# Mutating a minibinder against a dioxygenase small subunit

An isoleucine sits in a target loop, with side chains from two binder helices gathered around it. The target is the small subunit of 2-halobenzoate 1,2-dioxygenase from Pigmentiphaga, and its partner is a 75-residue minibinder. All structures and outcomes here are computed rather than measured.

Target sequence: MTETTNTSLIELLYTEARCLDEQRWQEWLSLYEPDAVFWVPAWKDDHVATDDPSCEISLIYAAGRQRLEERVKRATGTKSLASQPLPRTLRCISNPMVVPADADGAWLVRSYCVTQIYDLRTELLRTAACRCEHTLVMRDGSPRIARKKAVLINDKVPTVLDFYCI

Starting binder, the first running best: SVFDRFEKDEYTREEFEEEMEDVIEEIVEEYGLSDAQEERARELFEQGGKIVEKEPLSADDMENIVQQVLDIVQQ

Predicted structure:
Amino acid sequence: MTETTNTSLIELLYTEARCLDEQRWQEWLSLYEPDAVFWVPAWKDDHVATDDPSCEISLIYAAGRQRLEERVKRATGTKSLASQPLPRTLRCISNPMVVPADADGAWLVRSYCVTQIYDLRTELLRTAACRCEHTLVMRDGSPRIARKKAVLINDKVPTVLDFYCI
Amino acid sequence: SVFDRFEKDEYTREEFEEEMEDVIEEIVEEYGLSDAQEERARELFEQGGKIVEKEPLSADDMENIVQQVLDIVQQ
């Protein structure tokens, strides 16, 4: 039970990465619970990141899958793509650790995500690296994302860093 | 709606800062914010402006900050 469950939880992280890198947006969105939170804290100074999104601004704080749907719609609209084409990305997910969360039927999966990002306009390759925490719940035997928290290791974020690079 | 004012695809830093002042006035009126909520909103917009370190700025940058500010001050 626990070994099979941990395998399916970790496989969800790889599934998410593949959906994002292959730009399968509707499949990506389907991994999230309707009330899921997608959170990328901001660095306020060298040592302190946003730790309470209810009282401080984050780089991204999307409460509810509908807000992720809106971001996908904007990022993939014909007008946006003409002026800012989506980058090509490749994610490496590593060091997963599964820990039961505080709520019944939930798990916390901590991992590292290193994303290679090829910008089609500049033709430059850059890297986004973050420490990720996924809060996962099981729905009918399949894991779903209740919360994704990604803490970037860099405190200065260049332009055009959104869900498709995290 | 305040979200209707973000008509441009790109904003300079100066245009962004000018828009945020007008946005604050509009959300105070639209959502009936108290003086304390308005003061808090101004602090949050300043914080949000420091986080966005790019030019040109986009309507998405503006909407991201505005939505978070509203969520916070109306708790």
């Amino acid at each position: 039970m626990t070994e099979t469950t941990n395998t399916s939880l970790i496989e969800l992280l790889y599934t998410e990465a593949r959906c994002l890198d292959e730009q399968r947006w509707q499949e990506w969105l389907s991994l999230y619970e309707p009330d899921a939170v997608f959170w990328v804290p901001a660095w306020k100074d060298d040592h302190v990141a946003t730790d309470d999104p209810s009282c401080e601004i984050s780089l991204i704080y999307a409460a509810g899958r509908q807000r992720l749907e809106e971001r996908v719609k904007r990022a993939t609209g014909t007008k946006s793509l003409a002026s800012q084409p989506l980058p090509r990305t490749l994610r490496c997910i590593s060091n997963p650790m599964v820990v039961p969360a505080d709520a019944d039927g939930a798990w916390l999966v901590r991992s590292y995500c290193v994303t290679q990002i090829y910008d089609l306009r500049t033709e430059l390759l850059r890297t986004a690296a973050c420490r990720c925490e996924h809060t996962l719940v099981m729905r009918d035997g399949s894991p779903r994302i209740a919360r994704k928290k990604a803490v970037l290791i860099n405190d200065k974020v260049p332009t055009v860093l959104d869900f498709y690079c995290i | 709606s305040v979200f209707d004012r973000f008509e441009k695809d790109e904003y300079t830093r100066e245009e962004f800062e000018e828009e945020m002042e007008d946005v604050i006035e509009e959300i105070v009126e639209e959502y009936g914010l108290s003086d304390a909520q308005e003061e808090r909103a101004r602090e949050l917009f300043e914080q949000g402006g420091k986080i966005v370190e790019k030019e040109p700025l986009s309507a998405d940058d503006m909407e991201n900050i505005v939505q978070q500010v509203l969520d916070i001050v109306q708790q």

## D60Y+Q75R

Problem: Does D60Y+Q75R give better predicted affinity than the running best has?

Solution: No, about equal, so neither mutation is kept. In binder helix 3, Y60 still rests against target R74 but lacks the aspartate's salt bridge. At the binder's tail, R75 only grazes target S54, losing a hydrogen bond to its backbone. The binder also shifts. The contacts do not explain why these losses cost so little.

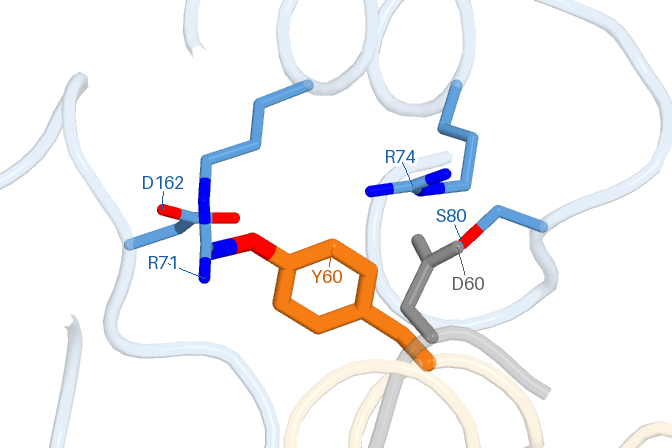
D60Y, with the old side chain gray, the new one orange, and target R71, R74, S80 and D162 blue. These views use one predicted model apiece and draw its polar contacts as dashes; only those that persist from model to model count as bonds in the text.

## Q68S

Problem: Does Q68S do anything to predicted binding at all?

Solution: Yes, it weakens it. Q68, in binder helix 3, touches target I57 and Y61 and hydrogen-bonds to the S58 backbone. Serine adds a bond to the target's L59 backbone but loses Y61. The binder shifts, and its N64 loses hydrogen bonds to target L59 and R71. Glutamine's length may help hold the helix in place, and it stays.

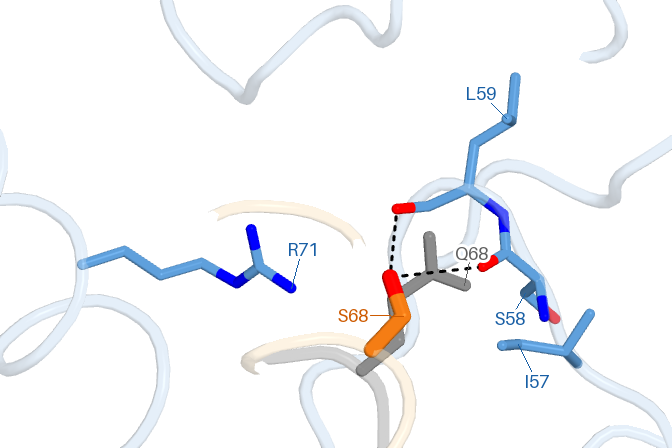
Q68S beside target I57, S58 and L59, with the old binder laid onto the new pose.

## Q68Y

Problem: Is the target expected to be bound less tightly after Q68Y?

Solution: Yes, far less tightly. The mutant finds no reliable placement and is dropped. A rigid ring probably cannot fit against target I57 and Y61 while reproducing glutamine's bond to the S58 backbone.

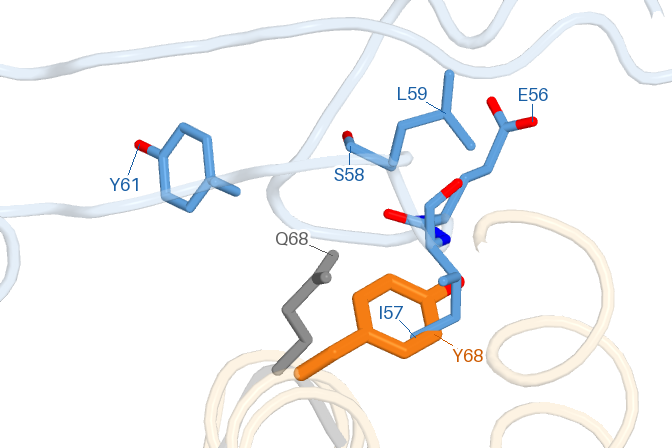
Q68Y laid onto the earlier pose, near target I57, S58 and Y61.

## N64Y+D71W

Problem: Is N64Y+D71W predicted to bind more tightly or more loosely than the running best?

Solution: Far more loosely, and the pair is discarded. In binder helix 3, N64 hydrogen-bonds to target R71 and the L59 backbone, while D71 pairs with target R67. With two bulky aromatics replacing these polar groups, no convincing complex emerges. Either mutation, or both, could be responsible.

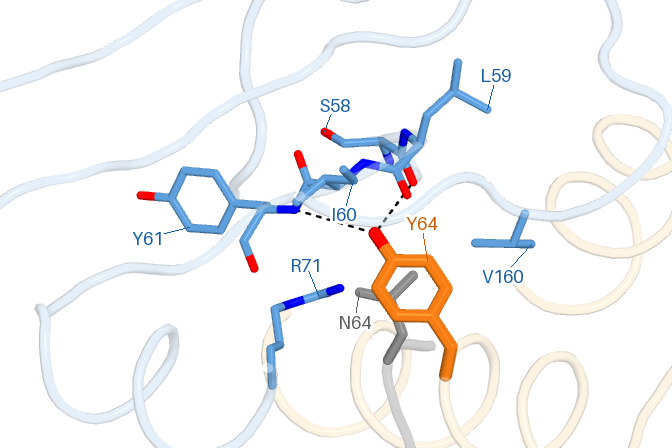
N64Y near target L59, Y61 and R71.

## E63R+I72R

Problem: How would you characterise the predicted effect of E63R+I72R on binding?

Solution: Strongly unfavourable, so both are dropped. Binder E63 forms a salt bridge with target R74, and I72, further along helix 3, lies against target S54, C55 and E56. The mutant's position is uncertain. Charge repulsion and lost packing are both plausible, but this pair cannot separate them.

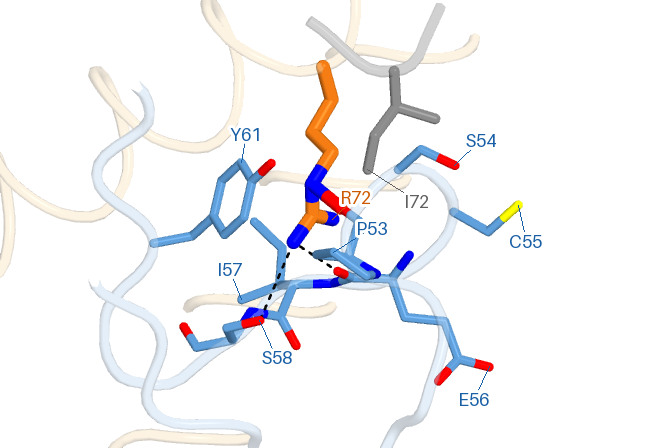
I72R near target S54, C55 and E56.

## L44P+I51L

Problem: Does L44P+I51L improve on the running best's predicted affinity?

Solution: No, it is far poorer, and the mutant, which has no dependable pose, is set aside. In binder helix 2, L44 touches target I57, while I51 meets target A42, I57 and L59. Proline may disrupt the helix, and leucine's different branching may fit badly; neither is tested alone.

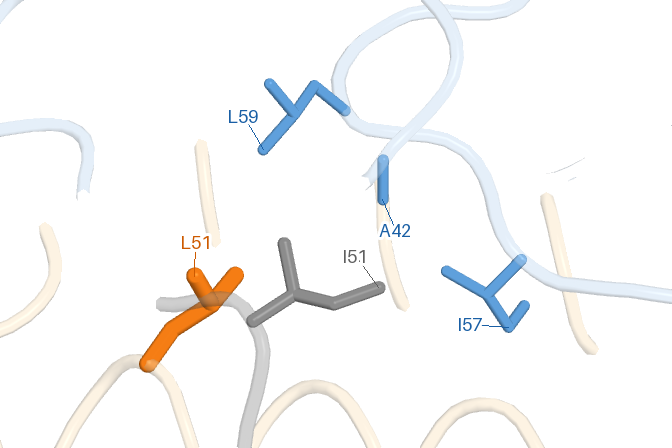
I51L laid onto the earlier pose, beside target A42, I57 and L59.

## I72R

Problem: Does I72R alone affect modelled binding?

Solution: Yes, it weakens it greatly, even with binder E63 intact. No trustworthy pose remains to inspect, but a long, charged side chain probably replaces isoleucine poorly against target S54, C55 and E56. The binder keeps I72.

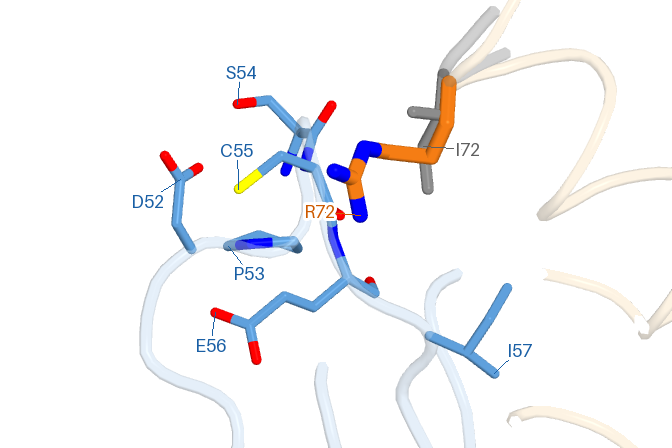
I72R laid onto the earlier pose, along target residues D52 to I57.

## D9P+V52A

Problem: Will the predicted grip on the target loosen after D9P+V52A?

Solution: No, it tightens, and this mutant becomes the running best. Binder loop residue D9 gives up its salt bridge with target K79, and proline merely brushes target Q84. Position 52, in binder helix 2, makes no lasting contact before or after. The binder shifts, and its K54 leaves target T159 for a salt bridge with D155. The benefit may come from this repositioning, but neither mutation can take sole credit.

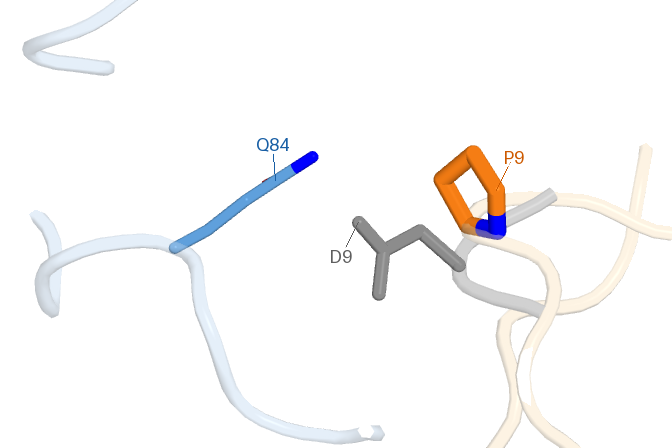
D9P near target Q84, with the old binder laid onto the new pose.

## D60V

Problem: Should we expect D60V to bind more tightly or more loosely than the running best?

Solution: More tightly, by prediction, and it is carried forward. In the shifted pose, binder D60 lies near target D162, another negative charge. Valine instead nestles against target V160 and D162, probably relieving repulsion while adding nonpolar contact. The earlier tyrosine here came with a second mutation and replaced an aspartate that still had a salt bridge.

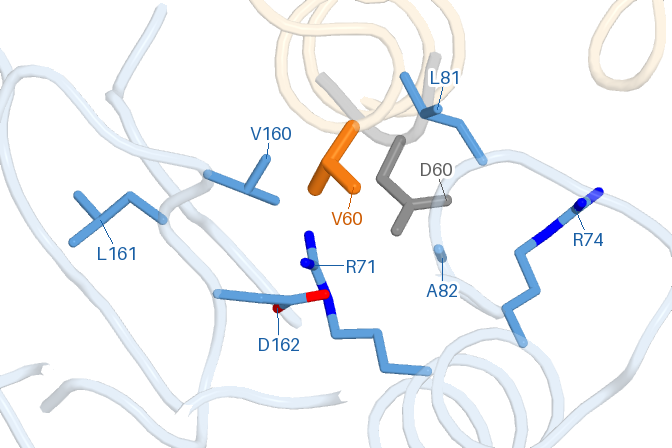
D60V among target R71, R74, V160 and D162.

## Q47L

Problem: What is the computed effect of Q47L on binding?

Solution: Very unfavourable, so Q47 stays in binder helix 2. Both side chains touch target I57, but only glutamine hydrogen-bonds to its backbone. That bond appears to matter greatly: a hydrophobic target residue can still need a polar partner for its main chain.

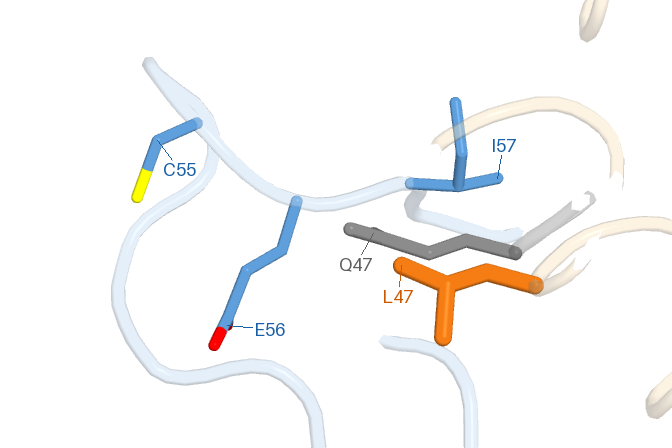
Q47L beside target C55, E56 and I57.

## P56D

Problem: Does P56D give higher predicted affinity than the running best has?

Solution: No, lower, and proline is retained. The backbone of binder loop residue P56 hydrogen-bonds to target K156. Aspartate touches that lysine but forms neither this bond nor a salt bridge. The binder shifts, and its I51 loses target L59. Proline's rigidity may help shape the loop.

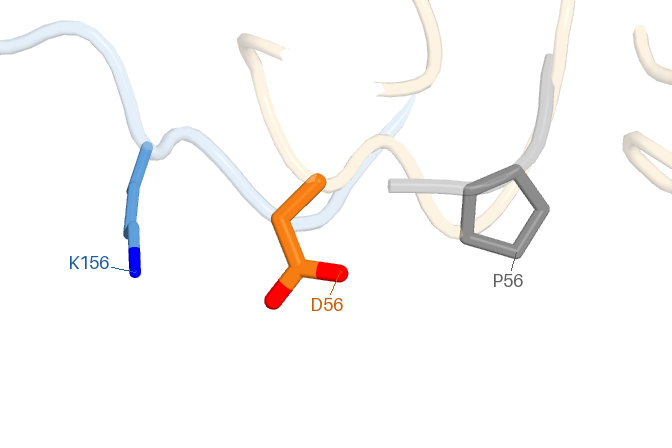
P56D near target K156, with the old binder laid onto the new pose.

## E55M

Problem: Does E55M make any difference to predicted binding?

Solution: Yes, it strengthens it, giving a new running best. Binder loop residue E55 lies against target K156 and P158, whereas methionine reaches target L59, D155 and V157. Its flexible, nonpolar chain plausibly suits the leucine and valine. As the pose adjusts, binder K54 gains a backbone-to-backbone hydrogen bond with target V157, although binder V60 leaves target V160 and D162.

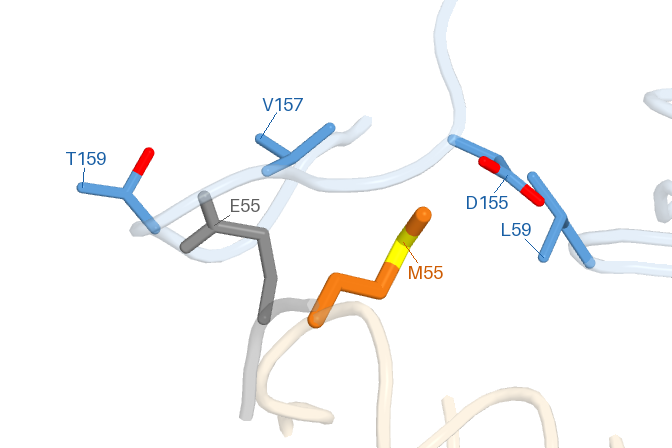
E55M beside target L59, D155 and V157, with the old binder laid onto the new pose.

## I72W

Problem: Is the target predicted to be held less tightly after I72W?

Solution: Yes, less tightly, so isoleucine remains. Tryptophan keeps contact with target S54 and C55 but loses E56, and binder Q75 loses its bond to the target's S54 backbone. The ring may be too bulky for this loop.

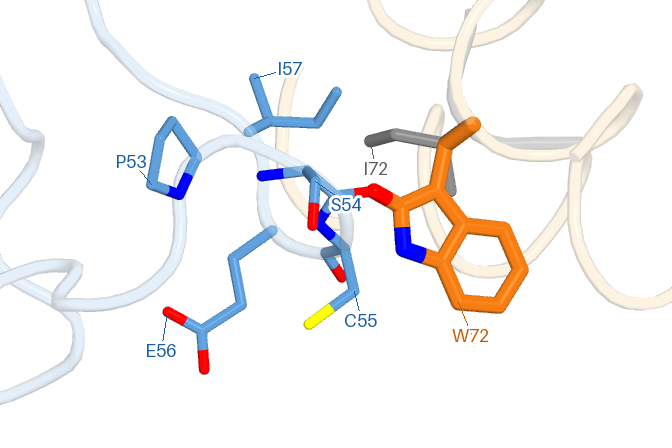
I72W beside target S54, C55 and E56.

## L44D+D61S

Problem: Does L44D+D61S bind more tightly or more loosely in the prediction?

Solution: More loosely, and neither is kept. Binder D44 still touches target I57, but places a charge against a nonpolar side chain, and binder Q47 loses its bond to that residue's backbone. In binder helix 3, S61 trades a salt bridge with target R71 for a hydrogen bond. Either mutation could account for the decline.

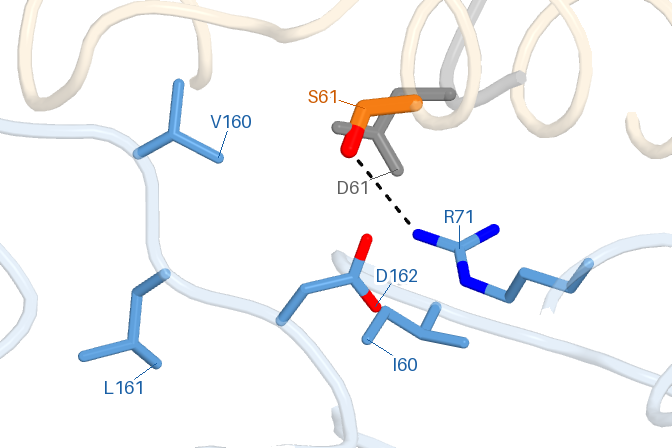
D61S near target I60, R71 and D162.

## Q68N+Q75N

Problem: How would you describe the modelled effect of Q68N+Q75N?

Solution: Unfavourable: predicted binding suffers, and both glutamines stay. Binder N68 touches target Y61 and bonds to its backbone, but loses I57 and S58. Binder N75 loses the bond to target S54. Asparagine is one carbon shorter, so lost reach is a likely cause, at either position or both.

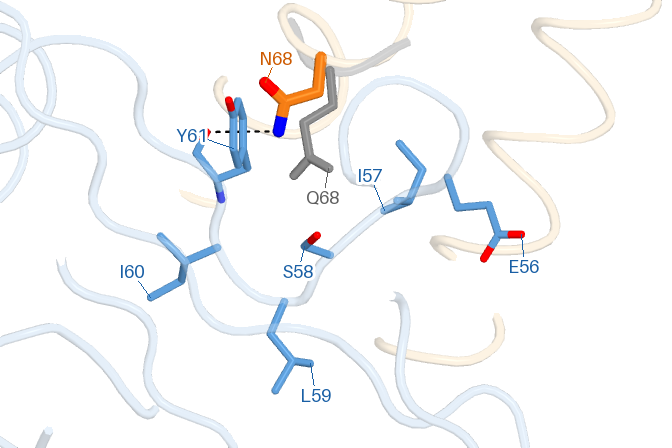
Q68N beside target I57, S58 and Y61.

## What this target wants from a binder

The overall best carries D9P+V52A+E55M+D60V and is predicted to bind far better than the start, with a confidently modelled interface.

Final sequence: SVFDRFEKPEYTREEFEEEMEDVIEEIVEEYGLSDAQEERARELFEQGGKIAEKMPLSAVDMENIVQQVLDIVQQ

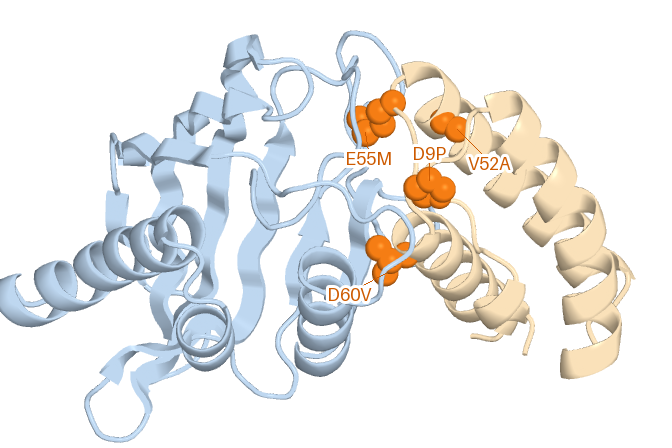
The final complex, with the target pale blue, the binder pale orange and mutated side chains as orange spheres.

The predictions favour glutamines at binder positions 47 and 68, bonding to the backbone of target I57 and S58. Aliphatic side chains surround them: L44 on target I57, I51 on target A42 and L59, and I72 along target S54 to E56.

Toward target D155 to V160, they favour nonpolar methionine at binder position 55 and proline at 56, with K54 supplying a salt bridge and a backbone bond. In the pose that follows D9P+V52A, valine is preferred to aspartate at 60, while acidic binder residues D61 and E63 pair with target R71 and R74.

The predictions argue against leucine at binder position 47, aspartate at 56, shorter or aromatic residues at 68, and arginine or tryptophan at 72. Warnings about positions 44, 51, 61, 63, 64, 71 and 75 are less certain, because those change only in pairs.